The target was the carboxypeptidase regulatory-like domain-containing protein from Blastopirellula.

Target sequence: MIYYRFCCIAVLFLTLGCDPAASPNSATVSGVVTLNGASLNSGRIYFNVDNGSAVRSAEIQVDGSYQVVDVPAGVAGVAIMVPPAPSMPSNDPTAPAVAISNVTPVSIPKKYEKVETSKLTYEIVPGEQTRDIHLQ

Starting nanobody, numbered sequentially: QVQLQESGGGLVQPGGSLRLSCAASGLIFFIFEMSWYRQAPGKERELVATTGPFGGGTQYADSVKGRFTISRDNAKNTVSLQMNSLKPEDTAVYYCNLEGYLDGREYDYWGQGTQVTVSS

Co-folded model of the target and the binder:
Amino acid sequence: MIYYRFCCIAVLFLTLGCDPAASPNSATVSGVVTLNGASLNSGRIYFNVDNGSAVRSAEIQVDGSYQVVDVPAGVAGVAIMVPPAPSMPSNDPTAPAVAISNVTPVSIPKKYEKVETSKLTYEIVPGEQTRDIHLQ
Amino acid sequence: QVQLQESGGGLVQPGGSLRLSCAASGLIFFIFEMSWYRQAPGKERELVATTGPFGGGTQYADSVKGRFTISRDNAKNTVSLQMNSLKPEDTAVYYCNLEGYLDGREYDYWGQGTQVTVSS
């Protein structure tokens, strides 16, 4: 209440914190993704929502944490993609090789890469919530 | 509780067609894998066709590919099996199966079965 009033007052001359795009049935979902108890260190988490008509996603940080905003309330399916480490240039031996990351991605079972196989299904309520995702 | 109601079985001549239907009530159908299984007398139950959750794809047993088509209607909470070019070896009790996961709980439900008889 007071926070929103301060943001709105400040934004009468600057736009901040009073974004009318927010839905009253939306959620912010945060948590940590682990595999066998160890945090992931890269990748992207996807929330399949609205019976598959919408997707929300976020990067997984080096500490395994994530935050997905503007998630519609309801039942969501979750998938996680962890891209492989950067590879050599494709077919041009003169192309410069650039190290994209000094983090070795944690490989996850392929079943988690699609919502139809992940078995990661959650009921999402409006507002802020924590959802730790434990892969095995 | 989920309740599965199967229909559409019966007696048909070889080369004929049947359409099985399975209705589920009391849950969000979209999140569940739906399958048809069959069991002939003296045989083990076998997977016939499956349709994945979240708009996932379909899979068929080799013995029915090209003849059977599974489809689902998430708004009406139904899954169907269109069976064409029926053969005597398709004679079995056909079962609807619903499998899914929500908030760490597993759901695995079976219908009572509907008899399909293909007689020469």

All structures and changes in binding were computed, and none was checked by experiment.

The first step made G56L+Y101D. Binder Gly56 in CDR2 grazed target Glu116, while Tyr101 in CDR3 lay against target Lys119 and hydrogen-bonded to it and, through backbone, to Thr121. The binder's predicted hold loosened greatly. No reliable complex emerged, leaving it unclear whether the added bulk or the new charge was responsible.

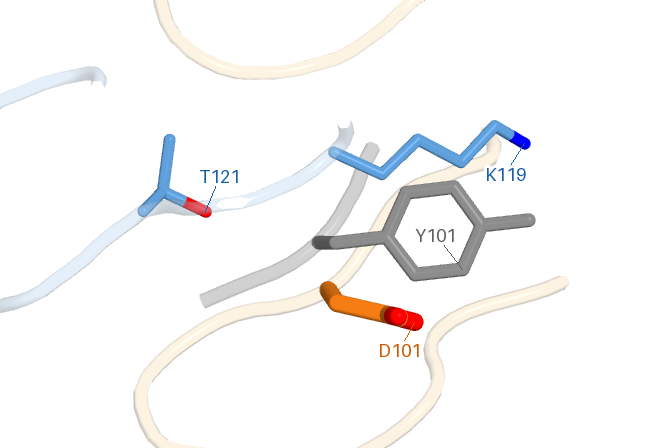
Y101D beside target Lys119 and Thr121, with the old side chain gray, the new one orange and target residues blue. Only one of the repeated predictions is pictured each time, with dashes for its possible hydrogen bonds; only those that persist from model to model count as bonds in the text.

Step 2 applied F30Y+M34A+G55N to the starting design. Binder Phe30 in CDR1 rested on target Asn51 and Gly52; Met34 and Gly55 had no steady contacts. Predicted binding improved, and the mutations were kept. Tyr30 met target Asp50 and Asn51 and hydrogen-bonded to the Val75 backbone, whereas Asn55 only brushed the target and Ala34 stayed clear. The added hydroxyl plausibly anchored the ring, although its effect was not isolated.

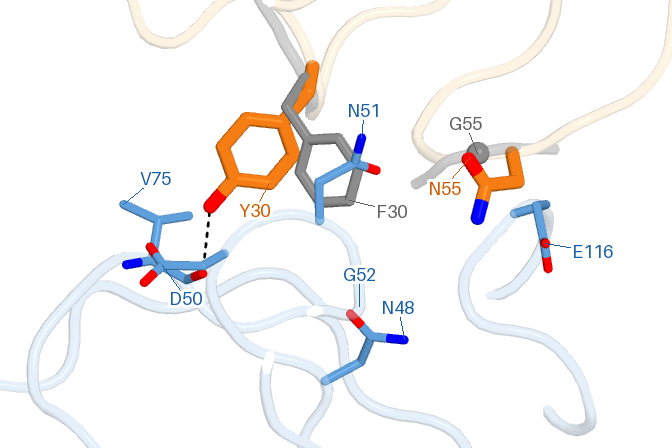
F30Y and G55N near target Asp50, Asn51, Gly52, Val75 and Glu116.

Step 3 tested Y30S+P53S+D103S. Besides binder Tyr30, this replaced Pro53, which touched target Glu116, and Asp103, which bonded to the backbone of target Thr121 and Glu123 and formed a salt bridge with Arg131. The predicted outcome was a large loss of affinity. The variant could not be placed reliably, perhaps because serines supplied neither the ring, the rigidity nor the charge they replaced.

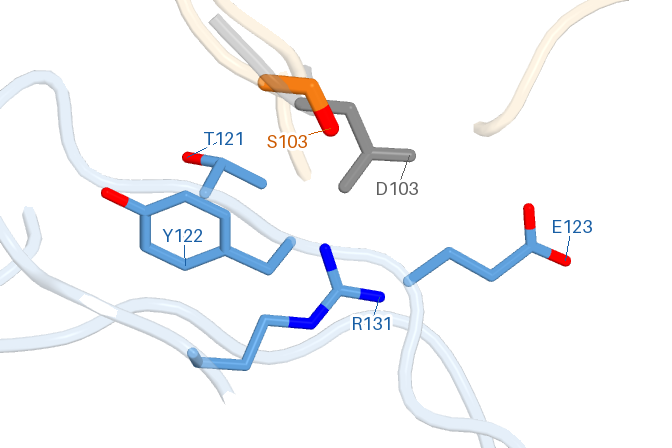
D103S beside target Thr121, Tyr122, Glu123 and Arg131.

In step 4, I28L+P53R changed the binder residues touching target Val75 and Glu116, respectively. The modelled grip weakened. Leu28 still met Val75, and Arg53 hydrogen-bonded to target Thr121 and the Val115 backbone, but binder Phe54 lost contact with Glu116. Proline's shaping of CDR2 may have been worth more than the new bonds.

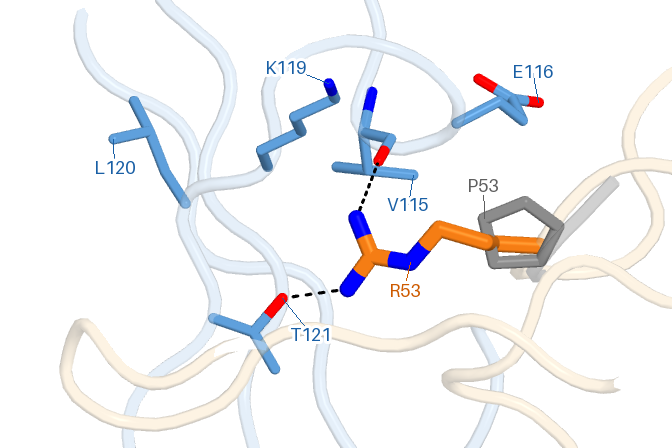
P53R among target Val115, Glu116, Lys119 and Thr121.

Step 5 introduced Y30K+L102F, replacing the binder's hydrogen-bonding tyrosine and a CDR3 leucine that lay along target Thr121, Tyr122 and Glu123. Against the best design so far, predicted binding was greatly diminished. No dependable arrangement was found. Lysine lacked the flat ring, and phenylalanine may have been too bulky for the leucine's site.

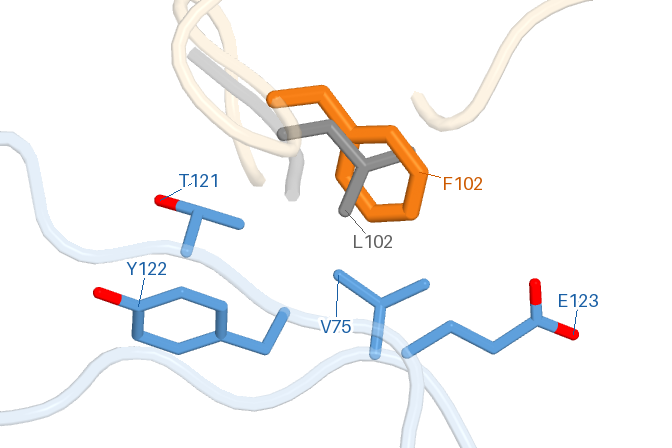
L102F near target Val75, Thr121, Tyr122 and Glu123.

Step 6 made I28T+Y101A. Binder Ile28 touched target Val75, and Tyr101 leaned on target Lys119 while making a backbone hydrogen bond to Thr121. A gain of affinity was predicted, and both mutations were carried forward. Thr28 retained the Val75 contact, Ala101 retained the backbone bond, and binder Phe54 reached target Asn51. The ring at 101 thus appeared dispensable, as a main-chain bond needs no large side chain.

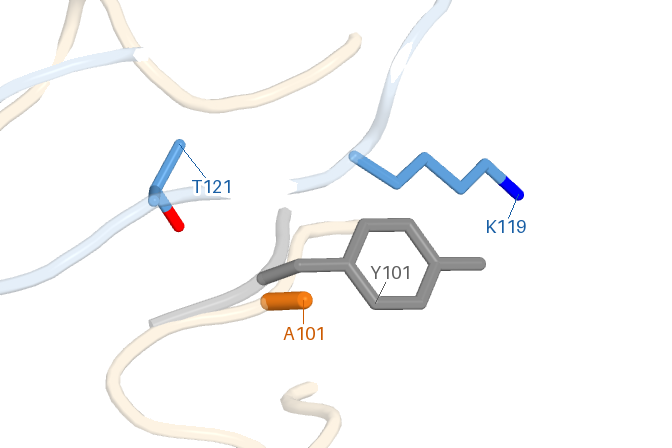
Y101A beside target Lys119 and Thr121.

Step 7 tried T28V+Y30A. Binder Thr28 contacted target Val75, while Tyr30 covered target Asp50 and Asn51 and now bonded to the backbones of both Asp50 and Val75. The computed hold loosened. Val28 preserved its contact, but Ala30 reached only Asn51, making the missing ring and hydroxyl the likelier cause.

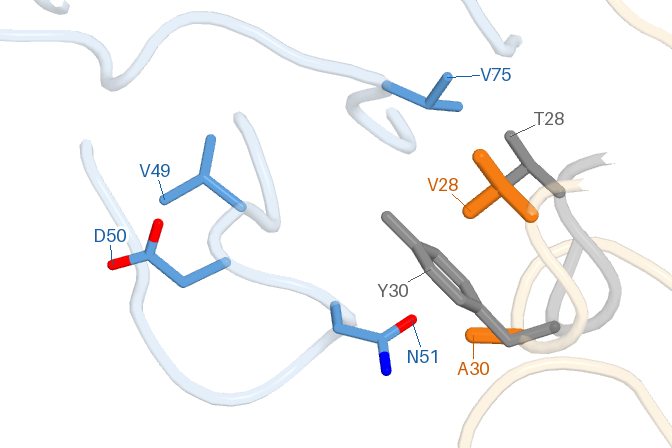
Y30A and T28V near target Val49, Asp50, Asn51 and Val75.

In step 8, P53S+L102Y replaced the binder proline against target Glu116 and the leucine against Thr121 and Tyr122. Relative to the best design so far, modelled binding fell sharply. Ser53 scarcely reached the target. Tyr102 met target Val75 and hydrogen-bonded to Glu123 but left the leucine's partners, while binder Asp103 lost its bond to the Glu123 backbone. The larger ring may have disturbed the fit of CDR3.

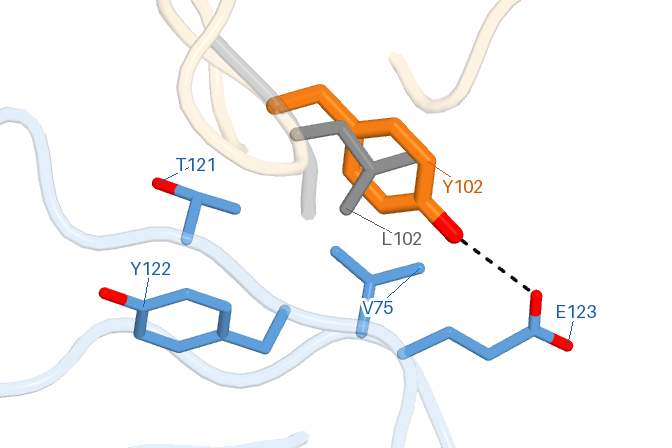
L102Y near target Val75, Thr121, Tyr122 and Glu123.

Step 9 combined F54Y+D103V. Binder Phe54 sat among target Asn51, Gly77, Val115 and Glu116, and Asp103 paired with target Arg131. The prediction was a large loss of affinity. No credible complex formed in the model; valine could not make the salt bridge, and the added hydroxyl may have crowded the ring's site.

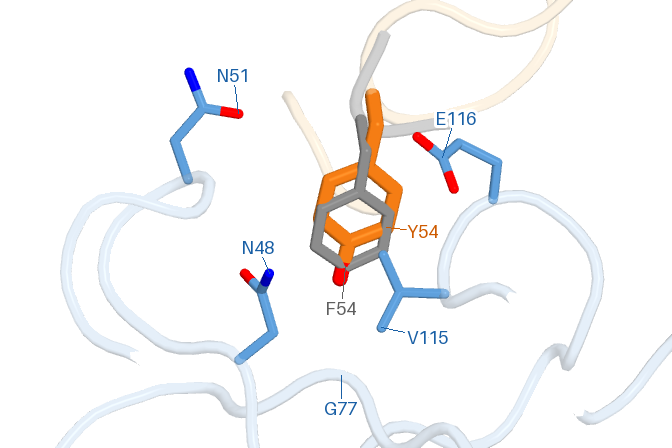
F54Y among target Asn51, Gly77, Val115 and Glu116.

Step 10 made N55R+D103E. Binder Asn55 skimmed target Asn51 and Glu116, while Asp103 bridged to target Arg131 but lay near the like-charged Glu123. The predicted hold tightened, and this became the best design so far. Glu103 kept the salt bridge and backbone bonds, gained contact with target Tyr122 and no longer crowded Glu123's charge. Its extra methylene probably placed the carboxylate better, though the peripheral Arg55 may also have contributed.

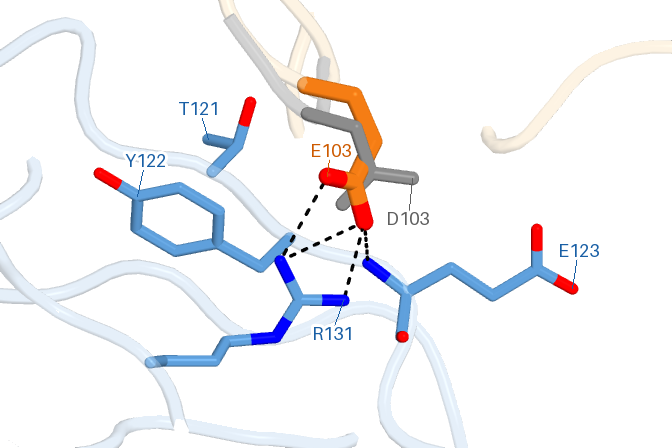
D103E beside target Thr121, Tyr122, Glu123 and Arg131.

Step 11 tested L102Q+E103W at the binder positions lying along target Thr121 and Tyr122 and pairing with Arg131. Compared with the best design so far, computed binding was much poorer. The complex could not be modelled with confidence, consistent with losing both a hydrophobic contact and the salt bridge.

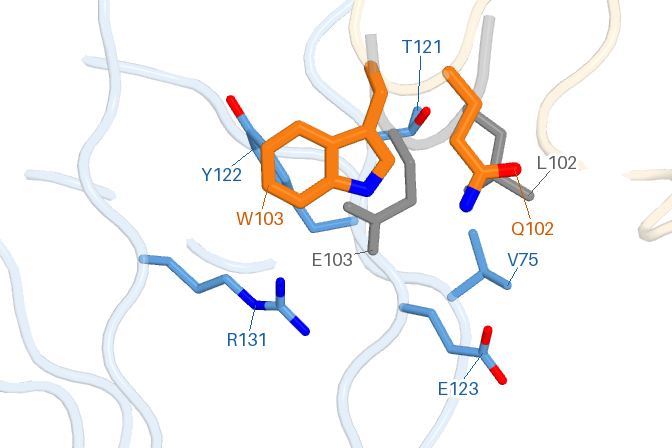
E103W and L102Q near target Thr121, Tyr122, Glu123 and Arg131.

In step 12, Y30E+I31L changed binder Tyr30, at the target's Asp50 loop, and Ile31, which touched target Val75 and Thr121. A large loss of affinity was predicted. No reliable placement resulted. Glutamate may have been repelled by Asp50, while leucine altered the branching of the neighbouring side chain.

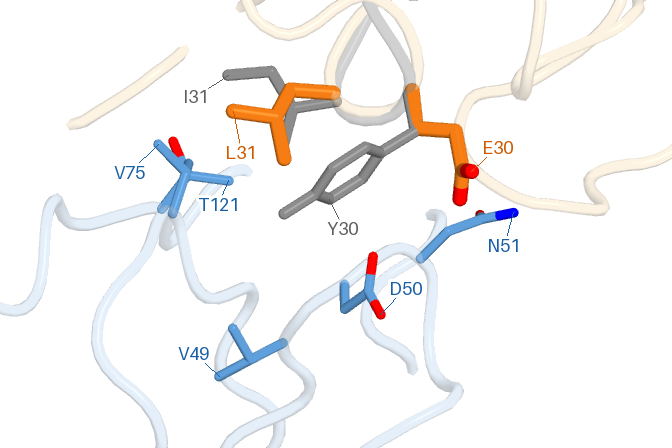
Y30E and I31L, laid onto the earlier pose, near target Asp50, Asn51, Val75 and Thr121.

Step 13 applied Y30M+F54Y+E103D, altering the binder rings on either side of target Asn51 and the acid paired with Arg131. The modelled hold slackened. Met30 made no hydrogen bonds, Tyr54 lost target Asn51 and Gly77, and Asp103 again approached Glu123's negative charge. Binder framework residue Asn74 also lost its hydrogen bond to Asn51. Any of these changes could have contributed.

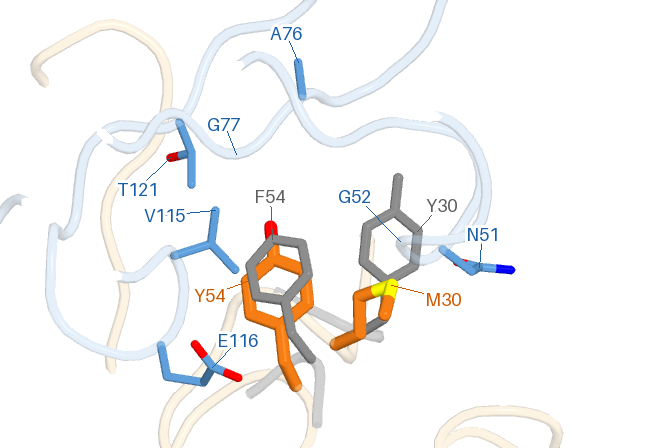
F54Y and Y30M near target Asn51, Gly77, Val115 and Glu116.

Step 14 introduced T28F+I31L. Both original binder residues touched target Val75, and Ile31 also reached Thr121. Judged against the best design so far, predicted binding dropped steeply. Both replacements met Val75, but Leu31 lost Thr121 and binder Tyr30 lost target Asp50, suggesting that the new shapes shifted CDR1.

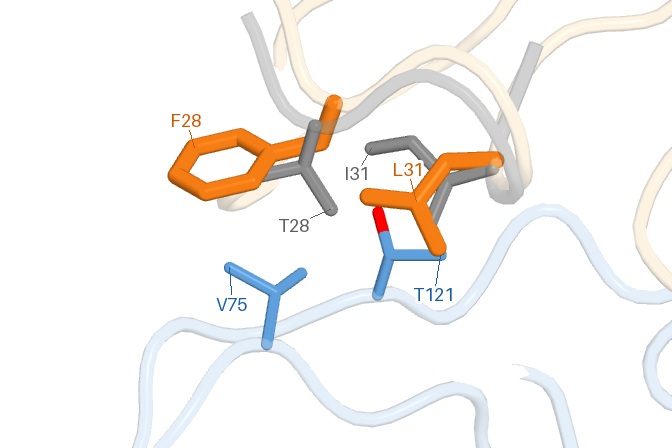
I31L and T28F beside target Val75 and Thr121.

Step 15 made A101Q+L102V. Binder Ala101 now touched target Lys119, Leu102 lay against Thr121 and Tyr122, and both made backbone bonds to Thr121. The computed result was a loss of affinity. Gln101 kept only its backbone bond, and Val102 merely grazed Thr121 and Glu123, probably being too short to fill the site.

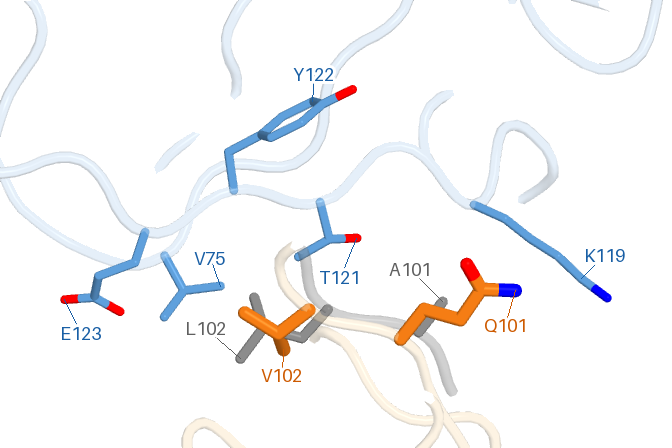
L102V and A101Q near target Lys119, Thr121, Tyr122 and Glu123.

In step 16, F54E+E103S replaced the binder ring beside target Val115 and Glu116 and the acid bridging to Arg131. The predicted grip weakened greatly. No trustworthy complex was obtained, plausibly because an acid now faced Glu116 while Arg131 had lost its partner.

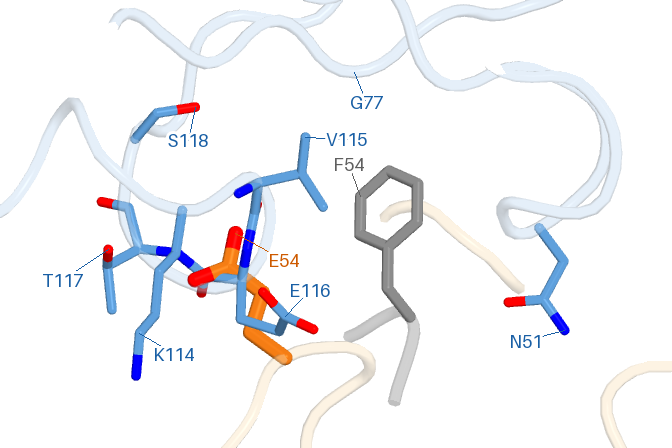
F54E, laid onto the earlier pose, among target Asn51, Gly77, Val115 and Glu116.

Step 17 tried Y30K+E103Q, changing the binder residues bonded to the target's Asp50 and Val75 backbones and to Arg131. Modelled binding fell far below that of the best design so far. The variant had no dependable placement. Glutamine kept glutamate's length without its charge, but the tyrosine's loss may have mattered as much.

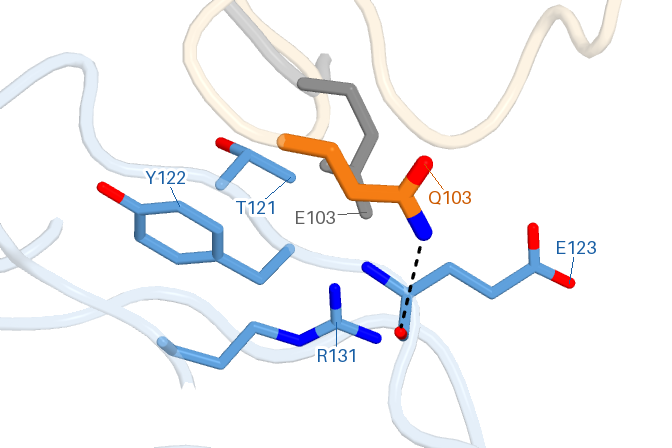
E103Q beside target Thr121, Tyr122, Glu123 and Arg131.

Step 18 combined Y30S+L102Y, replacing the binder's contacts with target Asp50 and Asn51 and with Thr121 and Tyr122. The predicted outcome was a large loss of affinity. No convincing complex emerged. Serine's hydroxyl presumably could not reach as far as tyrosine's, and a ring at 102 again accompanied a setback.

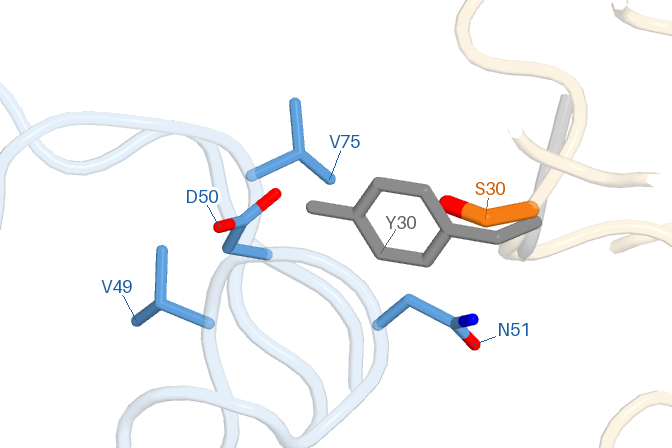
Y30S, laid onto the earlier pose, near target Val49, Asp50, Asn51 and Val75.

The best design overall came from step 10. It carried I28T+F30Y+M34A+G55R+Y101A+D103E and was predicted to bind far better than the start, with a confidently modelled interface.

Final sequence: QVQLQESGGGLVQPGGSLRLSCAASGLTFYIFEASWYRQAPGKERELVATTGPFRGGTQYADSVKGRFTISRDNAKNTVSLQMNSLKPEDTAVYYCNLEGALEGREYDYWGQGTQVTVSS

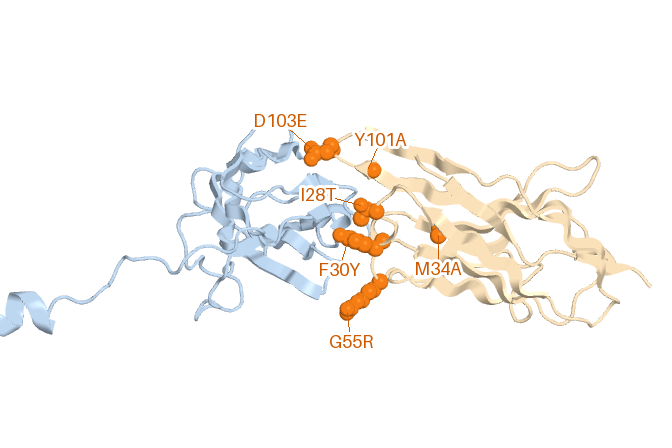
The final complex, with the target pale blue, the binder pale orange and side chains differing from the start as orange spheres.

For this target, the predictions favored a CDR3 whose backbone bonded to the strand around Thr121, with a small residue at binder position 101, leucine at 102 and glutamate at 103 to pair with target Arg131. In CDR1, they favored Tyr30 bonding to the target's Asp50 and Val75 backbones, flanked by Thr28 and Ile31 against Val75. In CDR2, they favored Pro53 and Phe54 at the target's Val115–Glu116 loop, with framework Asn74 bonding to target Asn51. Because mutations came in groups, individual preferences remained inferences. The computed results argued against removing the tyrosine at 30 or the charge at 103, placing larger, shorter or polar residues at 102, replacing Ile31, Pro53 or Phe54, and putting acids near target Asp50 or Glu116.